Reshaping a minibinder for a YCII-related protein

The target, a YCII-related domain-containing protein from Actinomycetes: MAYFATIYRYTDEDARRDQVRPTHRDYLRQLTEQGRLAVSGPYVGGERGGALLIFIADDEAGALELSANDPFMLEGLVEERTVREWQPVSGQLADSF

The starting binder, 88 residues long: SEEEFIKEAVEILKSMSLEQLEKLLEKIASSEKFGFSARAHANHVLGMKKYGNPDVPSEKSLENFIKNLDKSYKSREDVLKFLEEVKQ

A model of the two together, with the target as the first chain:
């Protein structure tokens, strides 16, 4: 198991994203219960919305599958996604991972 | 062909009542027989309906659901048979 930092850059379809958000939150809650999501949250402010999600998976392919099945991804609301393995080394929360 | 299979399967899904479709999706979402993606797609369609999004899932979402369901079966004929059985 490893951590994977995933960054979404959303499309500008804010109203559609608001409509899909409850389904997205249900998905993230399920992943949390399954031990597959460590933390996530949207960017605040700026011209285009985005999010950081720290997934838990065996490898990059597994992490890609987790975000590929996100309701925001399924509805075409994520314009660009990056995925990269990540280690929590420093900071107040590093020992909580 | 894959295109013909997807079109036929989507037409079966579109011919279901919303109640029939919901029962099918709940069955798939709760069964470990199906792969992660198939279950996630089923839950997605259920969630979109639950929260008041358009009542009829988009044709694209039904196509994606069928593609992921196909991975859970040994033959496309078995998928079509399963869908017809649920419809009845």
């Amino acid at each position: 198991m490893a951590y994977f930092a995933t960054i979404y850059r959303y499309t500008d379809e804010d109203a559609r994203r608001d409509q899909v958000r409850p389904t997205h939150r249900d998905y993230l809650r399920q992943l949390t219960e399954q031990g597959r999501l460590a933390v996530s949250g949207p960017y605040v402010g700026g011209e285009r919305g985005g999010a950081l999600l720290i997934f838990i998976a065996d490898d990059e392919a597994g992490a890609l599958e987790l975000s590929a099945n996100d309701p925001f991804m399924l509805e075409g609301l994520v314009e660009e996604r990056t995925v990269r393995e990540w280690q929590p080394v420093s900071g107040q929360l590093a020992d909580s991972f | 062909s894959e295109e013909e299979f997807i079109k036929e399967a989507v037409e079966i899904l579109k011919s279901m009542s919303l109640e029939q479709l919901e029962k099918l999706l709940e069955k798939i979402a709760s069964s470990e027989k199906f792969g992660f993606s198939a279950r996630a797609h089923a839950n997605h369609v259920l969630g979109m309906k639950k929260y008041g999004n358009p009542d009829v899932p988009s044709e694209k979402s039904l196509e994606n659901f069928i593609k992921n369901l196909d991975k859970s079966y040994k033959s496309r004929e078995d998928v079509l048979k399963f869908l017809e059985e649920v419809k009845q």

The site is mostly helical, spanning target residues Q19 to R36 and E65 to E75, and mixes hydrophobic patches with the acids D26, E65 and E75. The binder's third helix lies across it, presenting F36 at one end, H44 in the middle and Y51 at the other. All structures and binding changes here are a computational model's predictions, not observations. Each step alters the running best, initially the starting binder.

What happens with P57V, in a binder loop?

Prediction: The design is more likely to bind, by the model, and becomes the running best. Proline has no steady contact, and valine only grazes target R16 and E75. Removing the rigid ring may let the loop resettle: the binder's D55 backbone gains a hydrogen bond to target R16, and its H44 gains one to target T23, though some other bonds disappear.

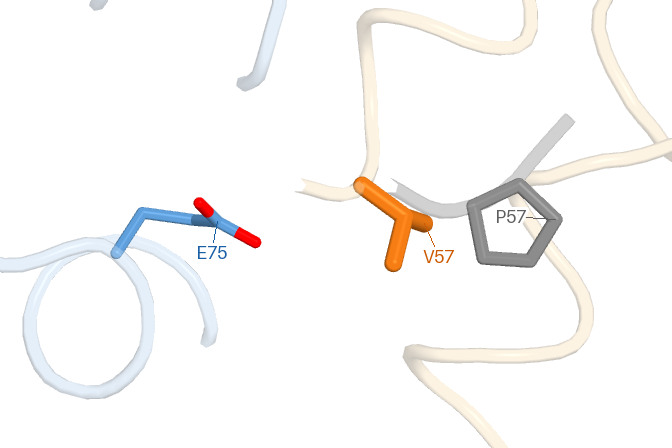
P57V near target E75, with the old binder overlaid on the new pose, the old side chain gray, the new orange and the target blue. Here and below, any dashes link polar atoms that lie close in one sampled model; some don't hold up in repeat predictions, and the text doesn't count them.

How about F34Y in a loop, with H41N in the third helix?

Prediction: The model rates this pair less likely to bind. Position 34 stays off the target. Binder N41 keeps histidine's packing against target L74 and adds a hydrogen bond to N69, but binder N43 loses its bond to target Q30, and H44 its hold on target T23.

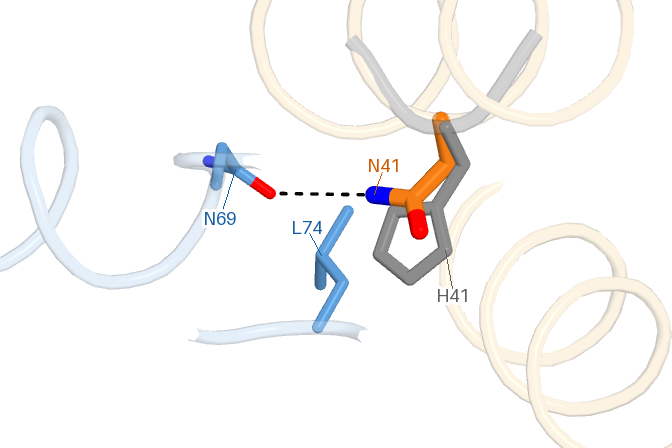
H41N beside target N69 and L74.

What does H41N do alone?

Prediction: Binding becomes far less likely, by the model. Asparagine bonds to target N69 but gives up histidine's contact with L74, and the binder shifts position. A new hydrogen bond need not improve the interface as a whole.

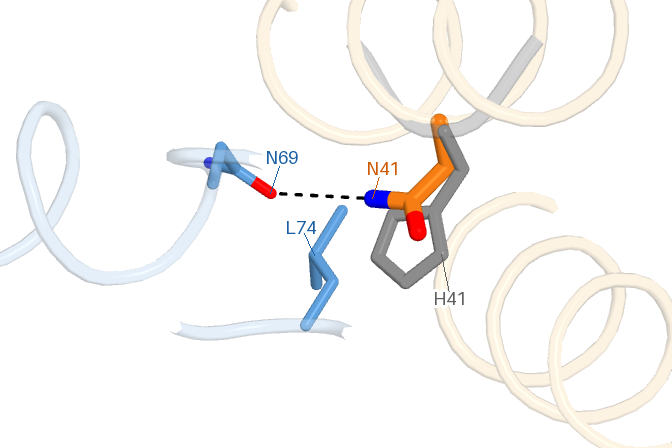
The single swap H41N, with target N69 and L74.

Suppose we combine A40E, Y51R and D55N?

Prediction: This variant is far less likely to bind, and the model cannot place it reliably. Binder A40 normally nestles against target N69, and Y51 against target P22 and T23. Long, charged replacements may suit neither spot, though the three effects cannot be separated.

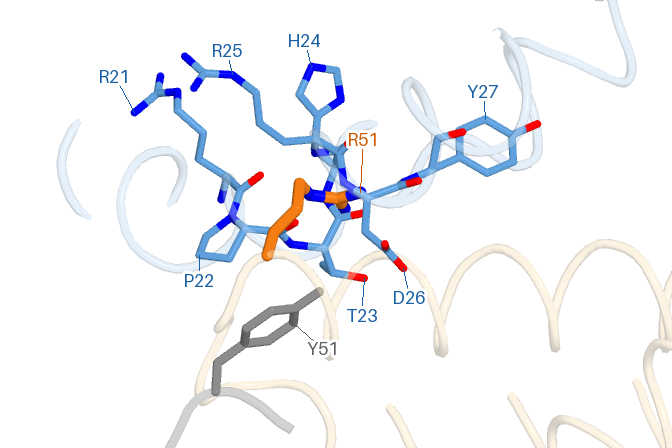
Y51R overlaid on the earlier pose, near target P22, T23 and D26.

What would you expect from N43E, H44Y and V57L?

Prediction: The model finds binding much less likely, with no dependable arrangement. Binder N43 hydrogen-bonds to target D26 and Q30, so glutamate could be repelled by the aspartate. Tyrosine may also crowd histidine's place between target T23 and E75.

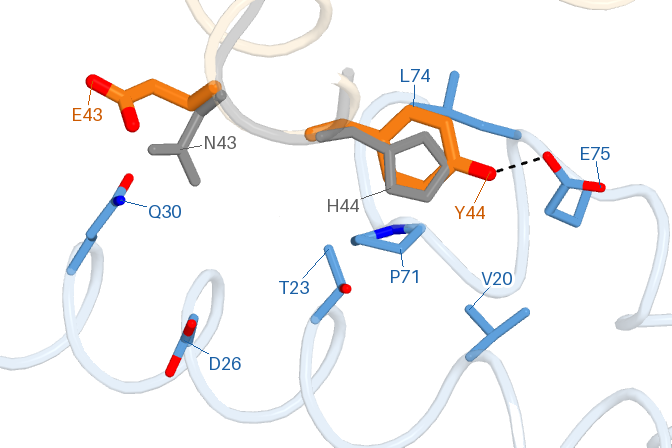
H44Y and N43E among target T23, D26, Q30 and E75.

Does K49A, in the third helix, matter?

Prediction: It leaves the design far less likely to bind, by the model. Neither lysine nor alanine steadily touches the target, so direct contacts offer no explanation. The effect may be indirect, since the binder's neighboring K50 loses its salt bridge to target D26.

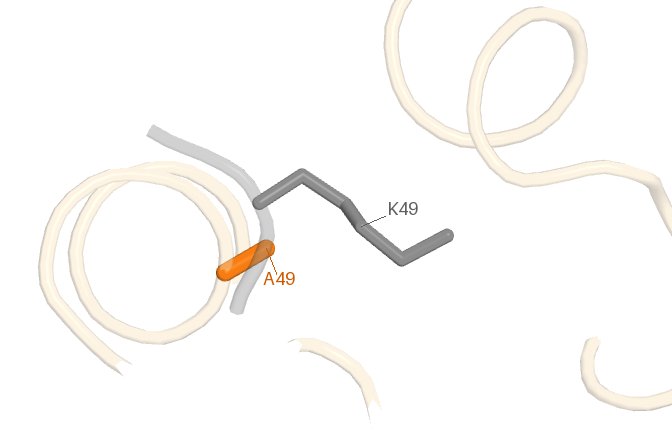
K49A, with no target residue close enough to draw.

What if the aromatic ring grows, through Y51W?

Prediction: The modelled chance of binding falls sharply. Tyrosine rests on target P22 and T23, whereas tryptophan keeps only P22. The binder also loses its links from K50 to target D26 and from D55 to target R16, suggesting that the bulkier ring unsettles its surroundings.

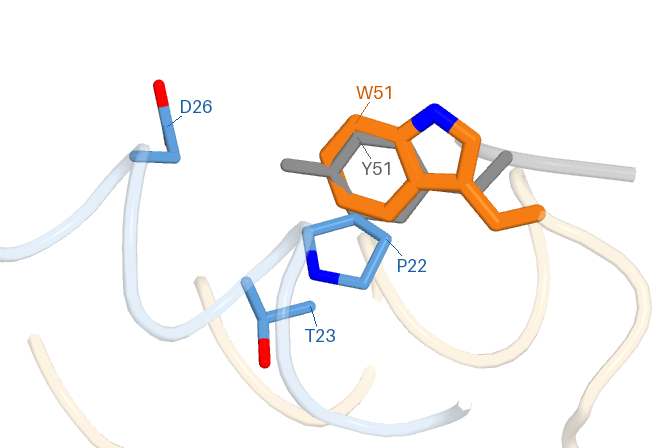
Y51W beside target P22, T23 and D26.

How do H41S, H44K and V57Y fare together?

Prediction: They make binding far less likely, and the model settles on no convincing complex. Both binder histidines ordinarily lean on target L74, and neither a small serine nor a flexible lysine offers a ring's flat face.

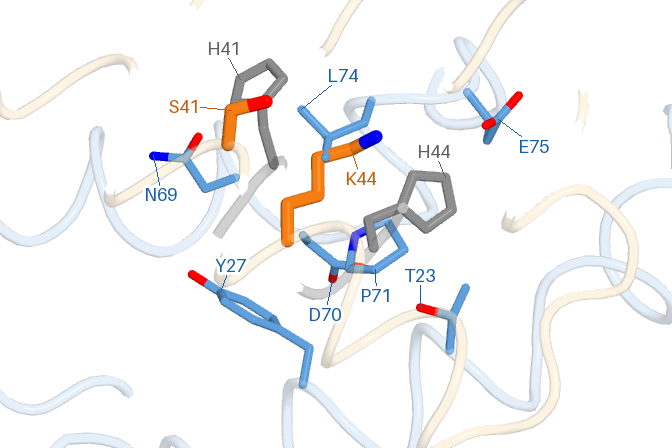
H44K and H41S overlaid on the earlier pose, near target N69, P71, L74 and E75.

What comes of A40L, a larger hydrophobic residue in the third helix?

Prediction: By the model, this binder is much less likely to bind and has no reliable placement. Alanine's methyl group sits against target N69. Leucine probably needs more room than is available, as might the glutamate tried earlier.

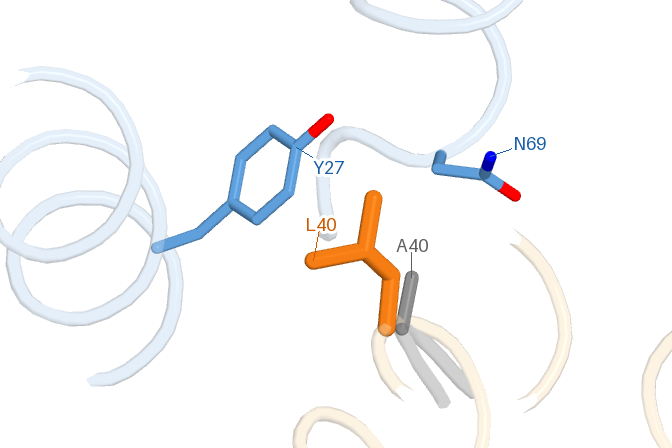
A40L near target Y27 and N69.

And H44V, one turn along?

Prediction: Binding is far less likely, with the model unsure where the binder sits. Histidine hydrogen-bonds to target T23 and E75 while lying against P71 and L74. Valine's side chain is shorter and cannot form those bonds, which suggests that hydrophobicity is not enough here.

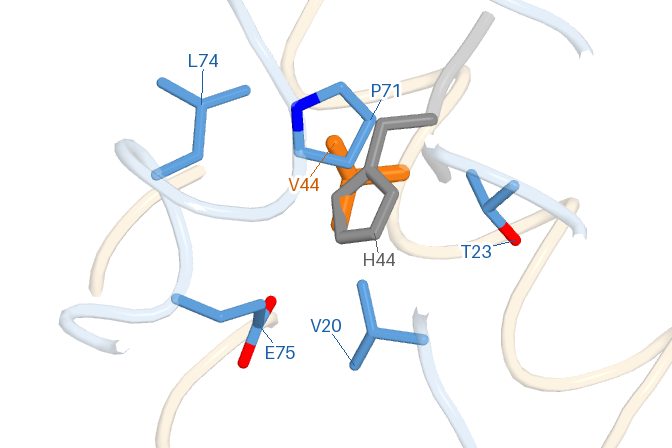
H44V among target T23, P71, L74 and E75.

Where do Y51F, V56E and S61Q take us?

Prediction: To a design the model considers far less likely to bind. Phenylalanine preserves the packing on target P22 and T23, and glutamine keeps serine's bond to target E75. However, glutamate loses valine's contact with target T23, and binder K50 parts from target D26.

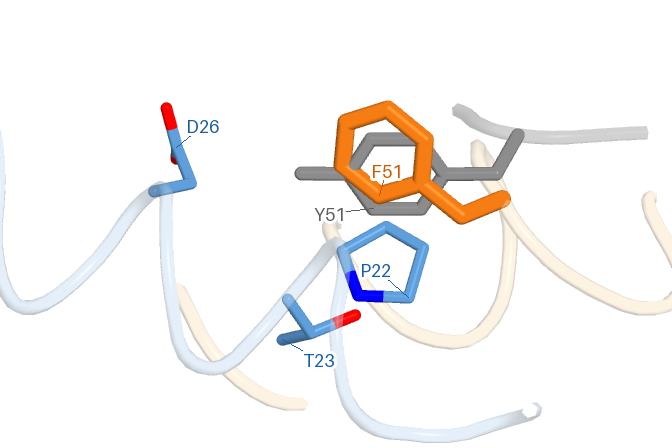
Y51F with target P22, T23 and D26.

What about H44K by itself?

Prediction: The model makes it much less likely to bind and finds no trustworthy pose. Lysine could in principle pair with target E75, but charge apparently cannot replace histidine's combination of ring packing and hydrogen bonding.

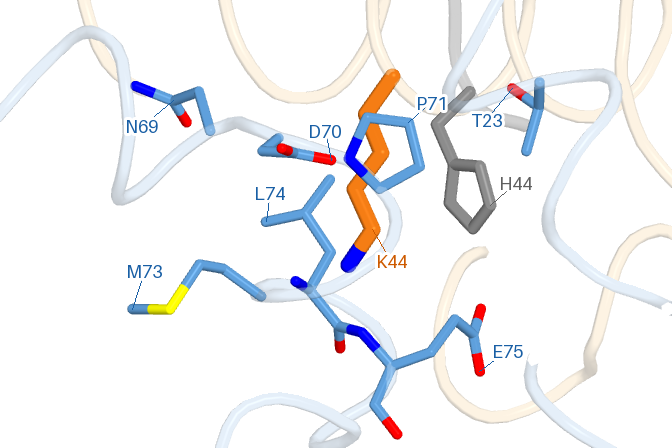
H44K overlaid on the earlier pose, near target T23, P71, L74 and E75.

What follows from H44A, Y51F and D55W?

Prediction: Binding is far less likely, by the model, and the complex is poorly defined. Alanine removes the ring that bridges target T23 and E75. That fits the other swaps at binder position 44, although its two companions may contribute.

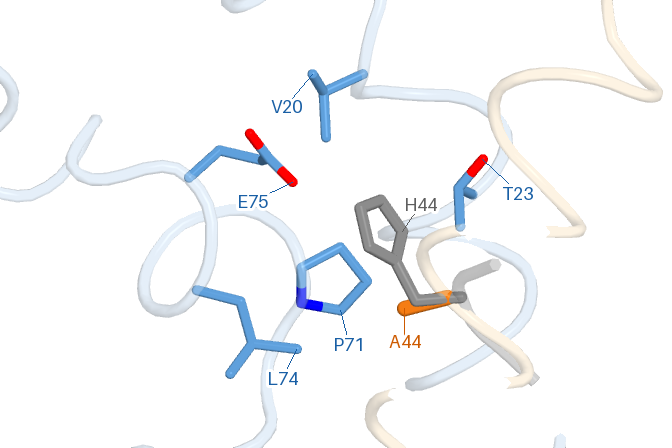
H44A amid target V20, T23, P71, L74 and E75.

Suppose S37A and Y51F each remove a hydroxyl?

Prediction: The model judges the design far less likely to bind. Alanine loses serine's hydrogen bond to target N69. Phenylalanine still covers target P22 and T23 and also meets D26, but binder K50 loses its salt bridge there. Extra packing seems not to compensate for the missing polar contacts.

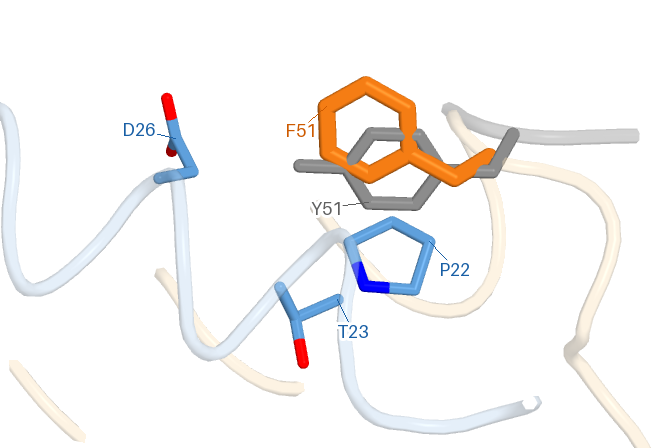
Y51F alongside target P22, T23 and D26.

How does H41N behave with V45I and D55E?

Prediction: This trio is more likely to bind, by the model, and joins P57V in the running best. Binder N41 bonds to target N69 while retaining the packing on L74. Binder I45, like valine, has no steady contact, and E55 trades a backbone bond to target R16 for a light touch on Q19. Binder S37 and G47 regain bonds to target E65 and T23. Much the same pattern accompanies F34Y with H41N, so the contacts do not explain the gain, but asparagine's value seems to depend on its company.

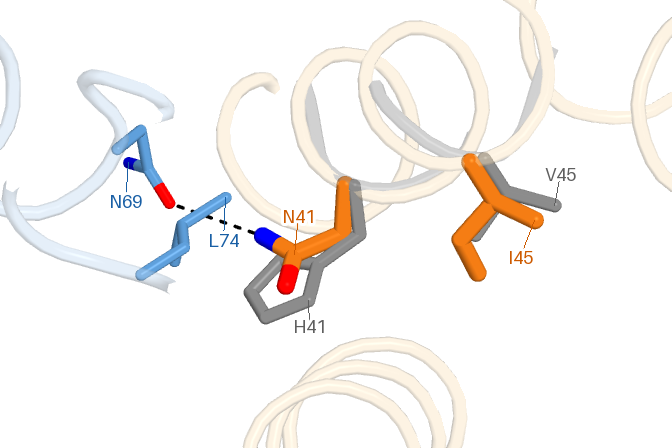
H41N and V45I, with target N69 and L74.

What happens when three serines change, through S37R, S58Y and S61K?

Prediction: The design becomes far less likely to bind, and the model gives it no firm position. Binder S37 hydrogen-bonds to target E65 and N69, while S58 and S61 both bond to target E75. Bulky replacements probably disrupt these short links, even where their charge complements the target.

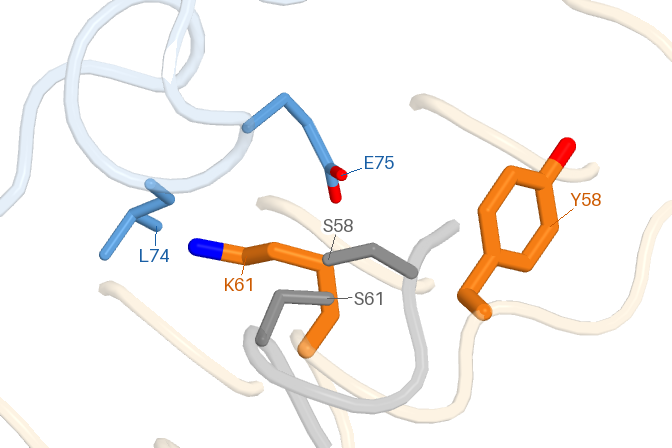
S61K and S58Y overlaid on the earlier pose, near target L74 and E75.

How does M48L, one hydrophobic residue for another, turn out?

Prediction: By the model, binding is much less likely. Methionine reaches target V20 and T23, with a backbone bond to T23, while leucine keeps only V20. A flexible, unbranched chain may follow this surface better.

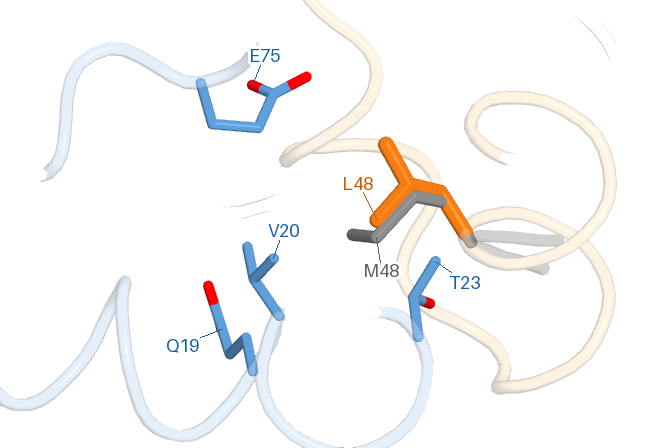
M48L near target Q19, V20, T23 and E75.

What of F34Y paired with D70K, in the fourth helix?

Prediction: The model finds the pair more likely to bind, and both swaps enter the running best. Neither position steadily contacts the target before or after, and binder N41 loses its packing on target L74, so the contacts leave this gain unexplained.

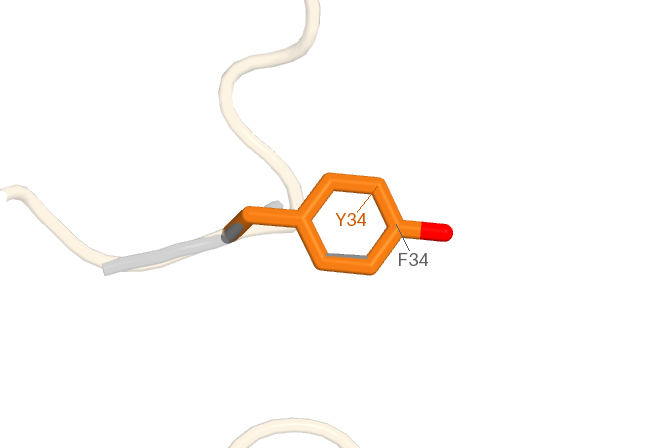
F34Y, with no target residue near enough to show.

The overall best carries F34Y, H41N, V45I, D55E, P57V and D70K. By the model, it is far more likely to bind than the starting design, and its interface is confidently predicted.

Its sequence: SEEEFIKEAVEILKSMSLEQLEKLLEKIASSEKYGFSARANANHILGMKKYGNPEVVSEKSLENFIKNLKKSYKSREDVLKFLEEVKQ

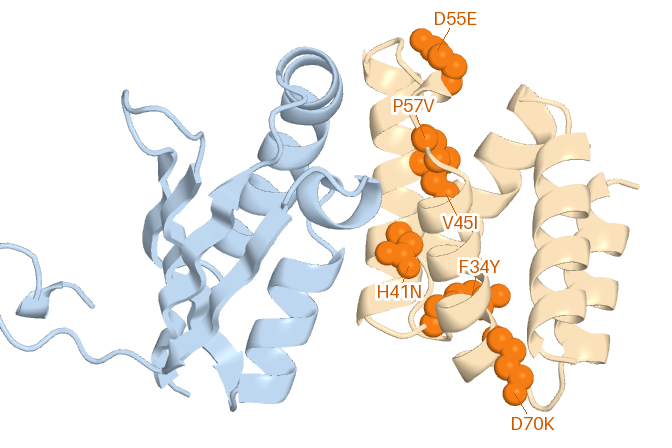
The final complex, with the target pale blue, the binder pale orange and the changed side chains as orange spheres.

So what does this target want? The predictions favor a helix with a small alanine at 40 against target N69, histidine at 44 against target P71, L74 and E75, methionine at 48 across target V20 and T23, and tyrosine at 51 over target P22, T23 and D26. Binder F36, never swapped, covers the hydrophobic patch of target Y27, L31 and L66.

Around that core, they favor short polar side chains, with binder S37 bonding to target E65 and N69, and binder S58 and S61 to target E75. Asparagine suits position 41 only in the right combination. The salt bridge from binder K50 to target D26 looks worth preserving, since its loss repeatedly accompanies large predicted setbacks.

The predictions argue against enlarging binder A40, Y51 or that group of serines, and against replacing H44, branching M48 or trimming K49. The predicted gains all come at the edges of the interface or away from it, with the core residues left in place.